Scientist: The binder covers a surface on a Cro/CI family transcriptional regulator made up of helical residues, neighboring strands, an acidic loop and the amino terminus.

The target sequence is MTQRLKLKDYADRFGQTKAASDLGVYQSAIFKAINSKRNITVTVHEDGSVSAEELKPFPSNRRDSQAA

The starting antibody Fv is VH: QVQLVQSGAEVKKPGSSVKVSCKASGGTLHLYIVHWVRQAPGQGLEWIGRIFQDFGWINYNQKFKGRATITADKSTSTAYMELSSLRSEDTAVYYCARIENGRGRTFGYWGQGTLVTVSS VL: QIQLTQSPSSLSASVGDRVTITCSASSSVKYIYWYQQKPGKAPKAWIYYTDKLESGVPSRFSGSGSGTDYTLTISSLQPEDFATYYCQQYEGATWTFGGGTKVEIK

Predicted starting complex, target first:
Amino acid sequence: MTQRLKLKDYADRFGQTKAASDLGVYQSAIFKAINSKRNITVTVHEDGSVSAEELKPFPSNRRDSQAA
Amino acid sequence: QVQLVQSGAEVKKPGSSVKVSCKASGGTLHLYIVHWVRQAPGQGLEWIGRIFQDFGWINYNQKFKGRATITADKSTSTAYMELSSLRSEDTAVYYCARIENGRGRTFGYWGQGTLVTVSS
Amino acid sequence: QIQLTQSPSSLSASVGDRVTITCSASSSVKYIYWYQQKPGKAPKAWIYYTDKLESGVPSRFSGSGSGTDYTLTISSLQPEDFATYYCQQYEGATWTFGGGTKVEIK
Repeated sequence: MTQRLKLKDYADRFGQTKAASDLGVYQSAIFKAINSKRNITVTVHEDGSVSAEELKPFPSNRRDSQAA
Repeated sequence: QVQLVQSGAEVKKPGSSVKVSCKASGGTLHLYIVHWVRQAPGQGLEWIGRIFQDFGWINYNQKFKGRATITADKSTSTAYMELSSLRSEDTAVYYCARIENGRGRTFGYWGQGTLVTVSS
Repeated sequence: QIQLTQSPSSLSASVGDRVTITCSASSSVKYIYWYQQKPGKAPKAWIYYTDKLESGVPSRFSGSGSGTDYTLTISSLQPEDFATYYCQQYEGATWTFGGGTKVEIK
């Protein structure tokens, strides 16, 4: 048995602090990822471990994006 | 730091039931998987079952199915394990344990243990 | 249900010795977890995902293996390593423990 949730839904349910701890990142990374509407799916595995995957467009930047 | 505090030792007669509690200090236990494990005197660890209250996941070791009931109370951050039809071989220290969810390192937290003695 | 067989059941070794404990599964498992238990105390999580040390675990400990055969190794045994070590696995929402290996210091 597994559960799959969007990152926002996971963070709303469990809190951003716990979501960050579960995924091994700072809470600010969760906040930023949600606000940027990144396409991240969180999986809760049978053993209770948590992983996440992000679907990103390829290429990551278009030619009309300004470089730093 | 999270601590799991269990109810005190109990002496029970054969055929009766026992209900052991496990309360998380400073935490929301329902967001975690809680396991119940026992250890008979001089013996190894034996898994009884687990609950992940927030997803409604409850699983038992088949050996205890029909005798063990694992529940949790979200409002008190407390998990319970009830074992019925007690026999002398159920004499053991009963532990609750919480496994951290996550991709990184997870820390197991164990309660202090509850001695249940079944004797006539 | 997957059974875990630990070997040896007990051992005595001198400070500084290399100690190896084995855990054999009755069928293939993805990960093995290790716990340390000292007399009169609850077990402590020690190694997760086969080879990852829990926080605070000394680097003299290591875990390895795959499939059915897994090991816990102490590269240079110390007096504080006296304990019983348990392997554990999860498959199909069923947790099982090995029988334990008691490590005694000479």

How should I read the comparisons?

Colleague: Every structure and binding outcome here is a prediction, with no affinity measurement behind it. Each step is compared with the parent sequence, the best design so far. Numbering is sequential along each chain, and binder residues are marked VH or VL.

Scientist: VH Asp54 forms a salt bridge and a backbone hydrogen bond with target Arg13. What does Asp54Glu do?

Colleague: It gives a large predicted gain and enters the parent sequence. Glutamate keeps both interactions and also rests against target Arg13 and Phe14. Its extra methylene probably adds packing without sacrificing the charge pair.

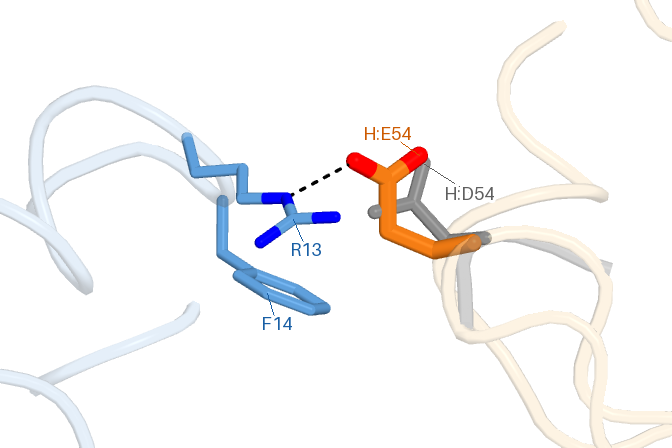
VH Asp54Glu is shown beside target Arg13 and Phe14, with the old side chain gray, the new one orange and target residues blue. Dashes in these pictures mark polar contacts in a single prediction; a bond that most other predictions lack is treated as absent in the text.

Scientist: What about VH Arg105Leu? The arginine pairs with target Asp47 and hydrogen-bonds to Ser49.

Colleague: This variant is a better predicted binder and becomes the parent sequence. Leucine lies along target Asp47, Gly48 and Ser49, while VL Ala93 gains contact with Asp47. A compact fit may matter more here than a salt bridge.

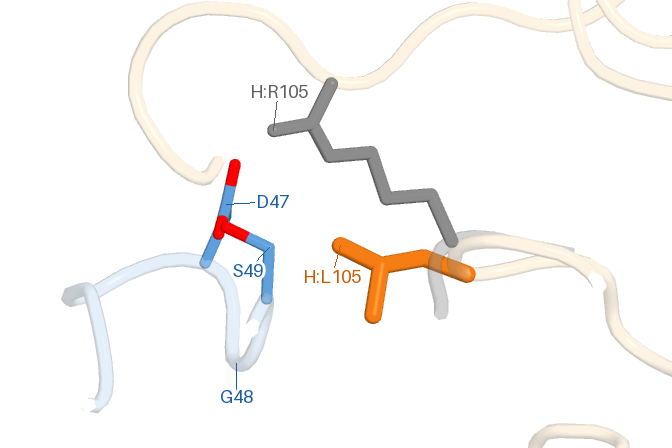
VH Arg105Leu is shown with target Asp47, Gly48 and Ser49.

Scientist: VH Ile33 sits against target Gly48. How does Ile33Asn fare?

Colleague: Predicted binding is about unchanged, so isoleucine stays. Asparagine only grazes Gly48, suggesting that this contact contributes little.

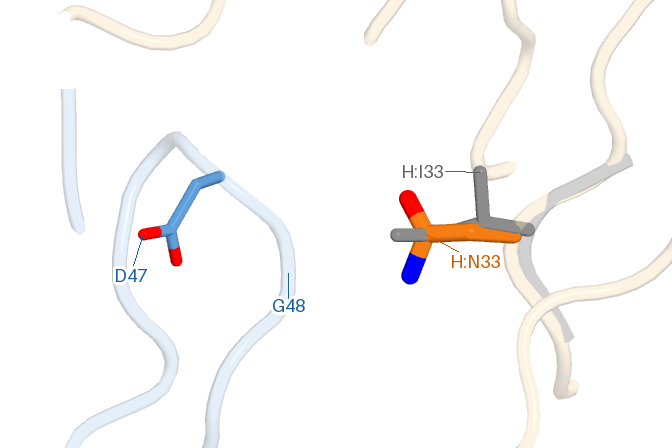
VH Ile33Asn appears near target Asp47 and Gly48.

Scientist: And VH Phe52Leu, where the original ring meets target Phe14?

Colleague: It underperforms in silico. Leucine makes no lasting contact with the target, probably because it lacks the ring's reach and flat face.

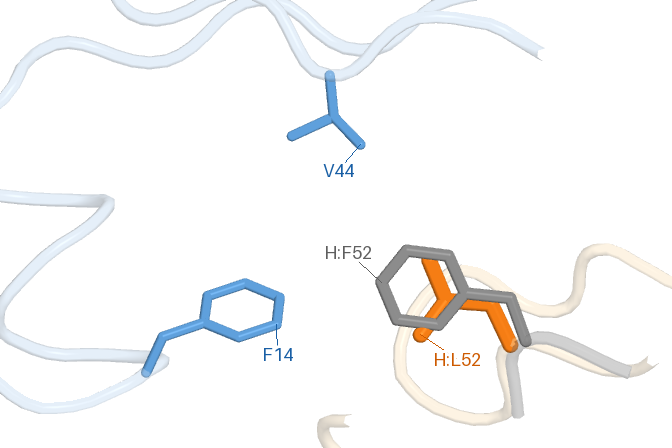
VH Phe52Leu is drawn with target Phe14 and Val44.

Scientist: VH Phe55 nestles among target Gln3, Arg13, Phe14 and Val44. What happens with Phe55Ala?

Colleague: There is a large predicted loss. The variant cannot be placed reliably on the target, so its contacts are unknown, but removing the ring plausibly leaves a cavity.

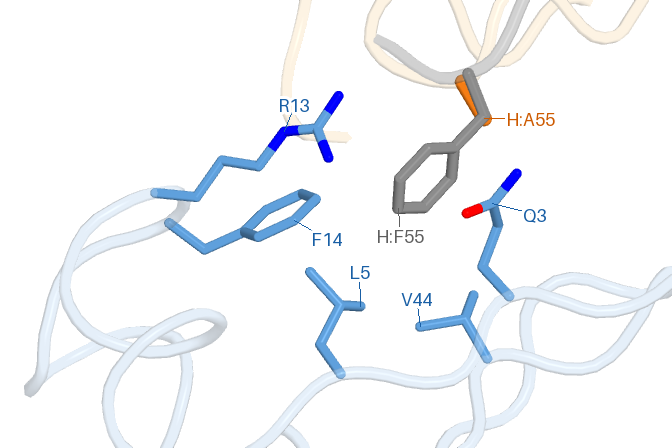
VH Phe55Ala is laid onto the earlier design's pose, near target Gln3, Arg13, Phe14 and Val44.

Scientist: What if that same ring is replaced through VH Phe55Ile?

Colleague: That is predicted to bind more weakly than the parent sequence. Isoleucine reaches target Gln3 and Phe14 but loses Arg13 and Val44. It seems to fill part of the ring's space, which would explain a milder loss than with alanine.

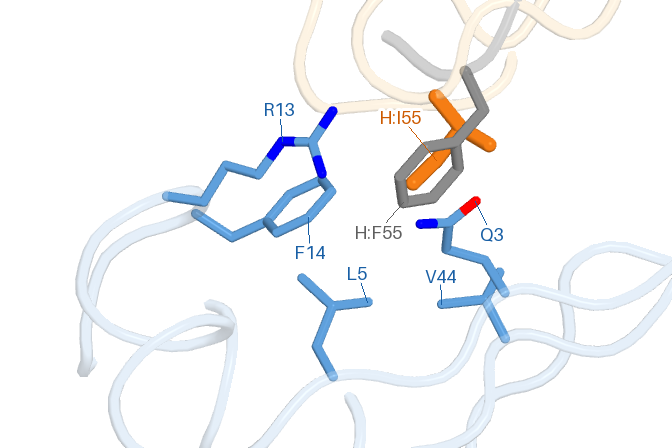
VH Phe55Ile appears among target Gln3, Arg13, Phe14 and Val44.

Scientist: VH Leu31 leans on the helical target residues Phe14 and Lys18. What does Leu31Glu bring?

Colleague: It makes a much poorer predicted binder. Glutamate touches Phe14 but loses Lys18 despite their opposite charges, and VH Phe52 also comes away from Phe14. This spot probably suits nonpolar packing better than a carboxylate.

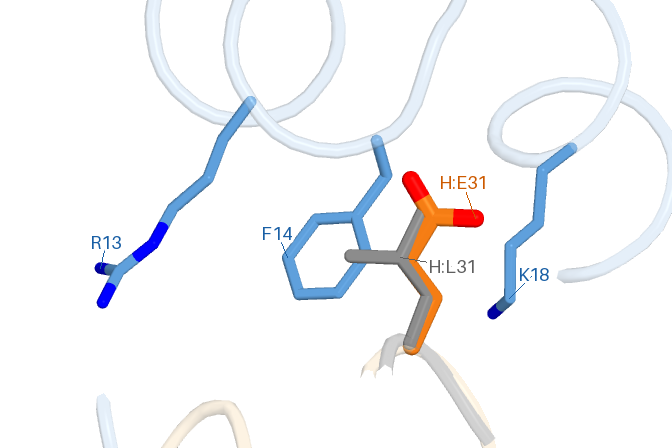
VH Leu31Glu is shown with target Arg13, Phe14 and Lys18.

Scientist: VH Leu105 covers target Asp47, Gly48 and Ser49. How does Leu105Tyr compare?

Colleague: The result is a predicted loss. Tyrosine hydrogen-bonds to the backbone of target Val50 but gives up Asp47, and VL Ala93 loses target Glu46 and Asp47. The bulky ring may push the acidic loop away from VL.

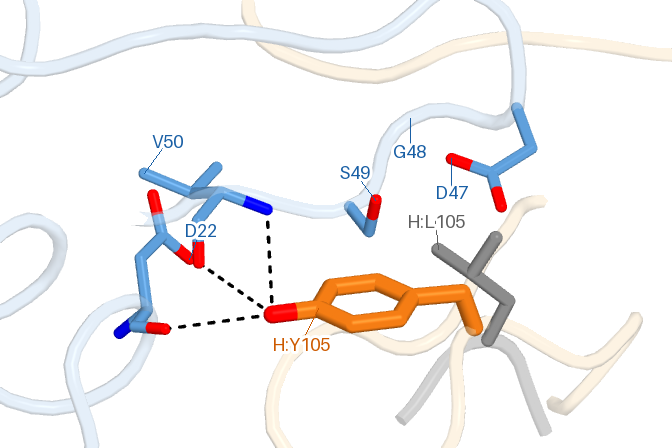
VH Leu105Tyr is drawn with target Asp22, Asp47, Gly48, Ser49 and Val50.

Scientist: Consider VH Leu31Gly/Trp57Tyr. The leucine contacts target Phe14 and Lys18, and the tryptophan spans target Met1 to Gln3 and Val44 to Glu46. What follows?

Colleague: The pair underperforms badly in silico, and no dependable binding arrangement emerges. Both mutations shrink packing side chains, a likely cause, but this step cannot separate their effects.

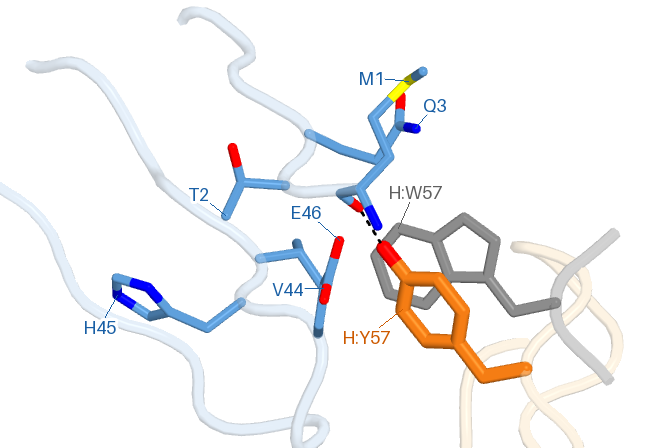
VH Trp57Tyr is shown with target Met1 to Gln3 and Val44 to Glu46.

Scientist: What about VH Ile33Pro/Leu105Thr? The isoleucine touches target Gly48, and the leucine touches Asp47 through Ser49.

Colleague: This pair is predicted to bind more tightly, and both mutations join the parent sequence. Proline only brushes target Asp47 and Gly48, while threonine keeps leucine's partners. VH Phe52 now reaches target Val44, and the VH Gly102 backbone hydrogen-bonds to target Asp22 and the Val50 backbone. The third VH binding loop may settle closer, though this step alone credits neither mutation.

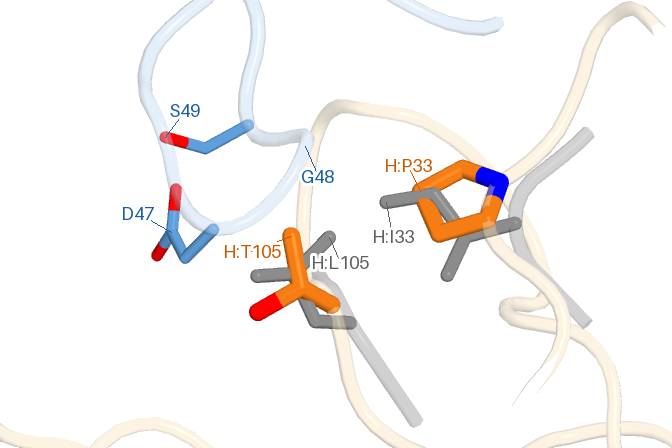
VH Ile33Pro/Leu105Thr appears beside target Asp47, Gly48 and Ser49.

Scientist: With VH Thr105 against target Asp47 through Ser49, what does the reversal Thr105Leu show?

Colleague: It yields a poorer predicted binder, so threonine helps, at least alongside VH Pro33. Leucine touches the same residues and VL Ala93 regains Asp47, but the VH Gly102 hydrogen bonds vanish, as does the contact of VH Arg103 with target Asp22. The smaller threonine probably lets the loop backbone approach the target.

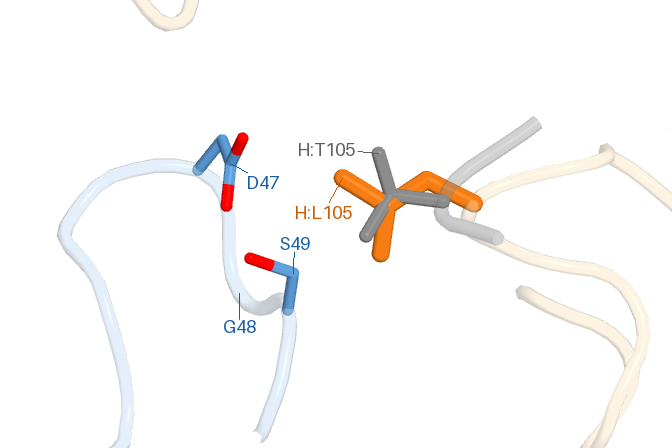
VH Thr105Leu is drawn with target Asp47, Gly48 and Ser49.

Scientist: VH Tyr32 rests against target Lys18. How does Tyr32Asp do?

Colleague: It is predicted to bind far more weakly. Aspartate forms a salt bridge with Lys18 but lies near the negative target Asp22. The VH Gly102 hydrogen bonds disappear, and VH Arg103 leaves Asp22. Repulsion and the missing ring probably outweigh the new bridge.

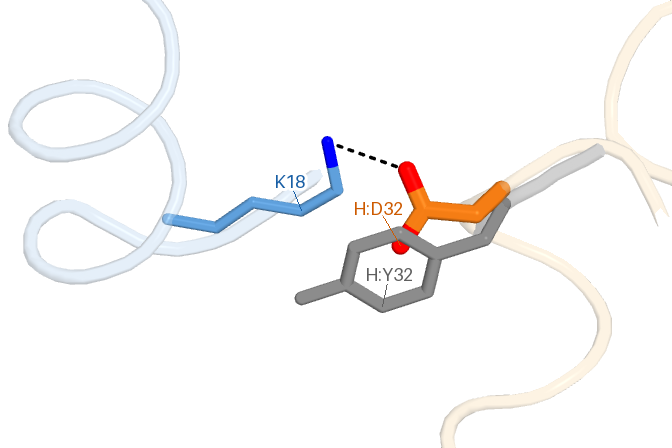
VH Tyr32Asp is shown beside target Lys18.

Scientist: VL Tyr49 makes only glancing contact with target Ser49. What is the effect of Tyr49Asp?

Colleague: The predicted loss is large. Aspartate finds no stable target partner, VH Phe52 loses target Phe14, and VH Arg103 loses target Asp22 and Leu23. The tyrosine's own contact does not explain this; it may support the VH loops indirectly.

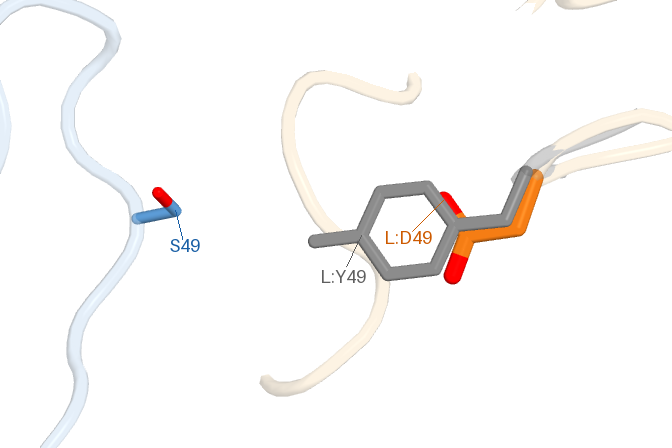
VL Tyr49Asp appears near target Ser49.

Scientist: Back at VH Leu31, against target Phe14 and Lys18, what about Leu31Val?

Colleague: It underperforms by a wide margin in silico. Valine keeps both partners, yet VH Phe52 shifts from target Phe14 to Gly48, VH Gly102 loses its bond to target Val50, and VH Arg103 leaves target Asp22. The shorter, beta-branched side chain may change how the whole binder sits.

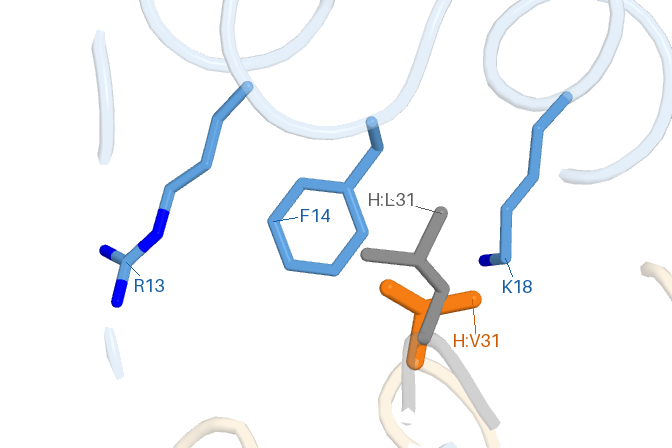
VH Leu31Val is drawn with target Arg13, Phe14 and Lys18.

Scientist: And VH Tyr32Arg, replacing the ring that lies against target Lys18?

Colleague: That is a far poorer predicted binder. Arginine bridges to target Asp22 but sits against the positive Lys18. Both VH Gly102 hydrogen bonds go, along with the backbone bond from VH Glu54 to target Arg13. Either charge meets a like charge here, which may be why neutral tyrosine is preferred.

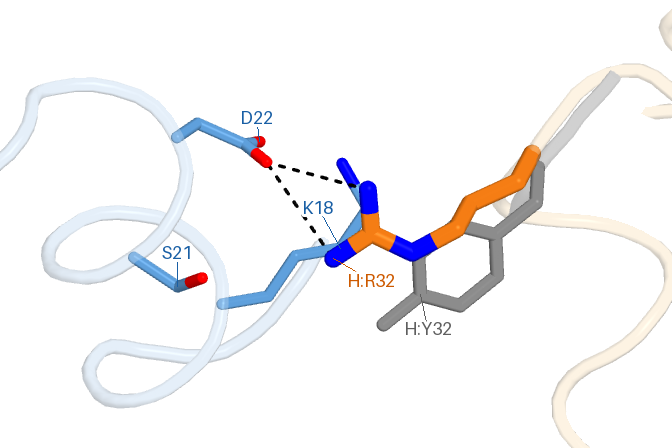
VH Tyr32Arg is shown with target Lys18, Ser21 and Asp22.

Scientist: VL Tyr90 hydrogen-bonds to target Glu46 and contacts Asp47. What does Tyr90Pro do?

Colleague: A large predicted loss follows. Proline scarcely reaches Asp47 and loses the Glu46 bond, while VH Gly102 loses its hydrogen bonds and VH Arg103 parts from target Asp22. Removing the ring or constraining the backbone may unsettle the neighboring VH loop.

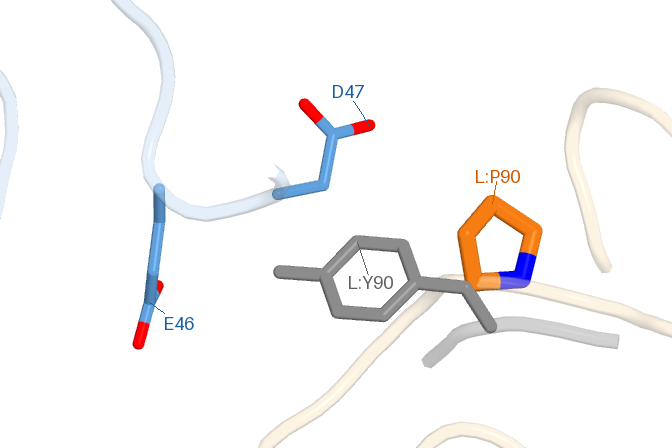
VL Tyr90Pro appears beside target Glu46 and Asp47.

Scientist: Which design comes out best overall?

Colleague: The one carrying VH Ile33Pro/Asp54Glu/Arg105Thr. It is predicted to bind far more tightly than the start, with a confidently modelled interface.

Its sequence is VH: QVQLVQSGAEVKKPGSSVKVSCKASGGTLHLYPVHWVRQAPGQGLEWIGRIFQEFGWINYNQKFKGRATITADKSTSTAYMELSSLRSEDTAVYYCARIENGRGTTFGYWGQGTLVTVSS VL: QIQLTQSPSSLSASVGDRVTITCSASSSVKYIYWYQQKPGKAPKAWIYYTDKLESGVPSRFSGSGSGTDYTLTISSLQPEDFATYYCQQYEGATWTFGGGTKVEIK

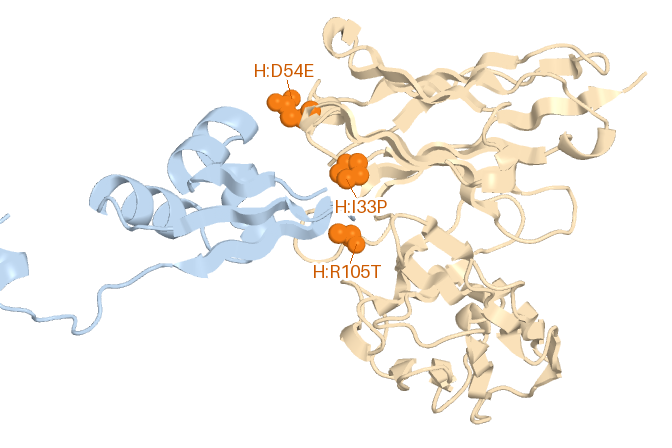
The whole final complex shows the target in pale blue, the binder in pale orange and side chains that differ from the start as orange spheres.

Scientist: So what does this target want from a binder?

Colleague: The predictions favor well-fitted hydrophobic side chains around target Phe14: VH Leu31 and the rings of VH Phe52 and Phe55, with VH Glu54 reaching target Arg13. VH Trp57 covers the target's amino terminus, though its contribution is never isolated. Neutral VH Tyr32 suits the region of target Lys18 and Asp22.

Along the acidic loop, they favor VL Tyr90 and a small threonine at VH 105, alongside VH Pro33, apparently letting the VH Gly102 backbone bond to target Asp22 and Val50. VH 33 seems comparatively tolerant.

They disfavor trimming the hydrophobic side chains, glutamate at VH 31, either charge at VH 32, bulk at VH 105, and aspartate in place of VL Tyr49, even though that tyrosine hardly meets the target.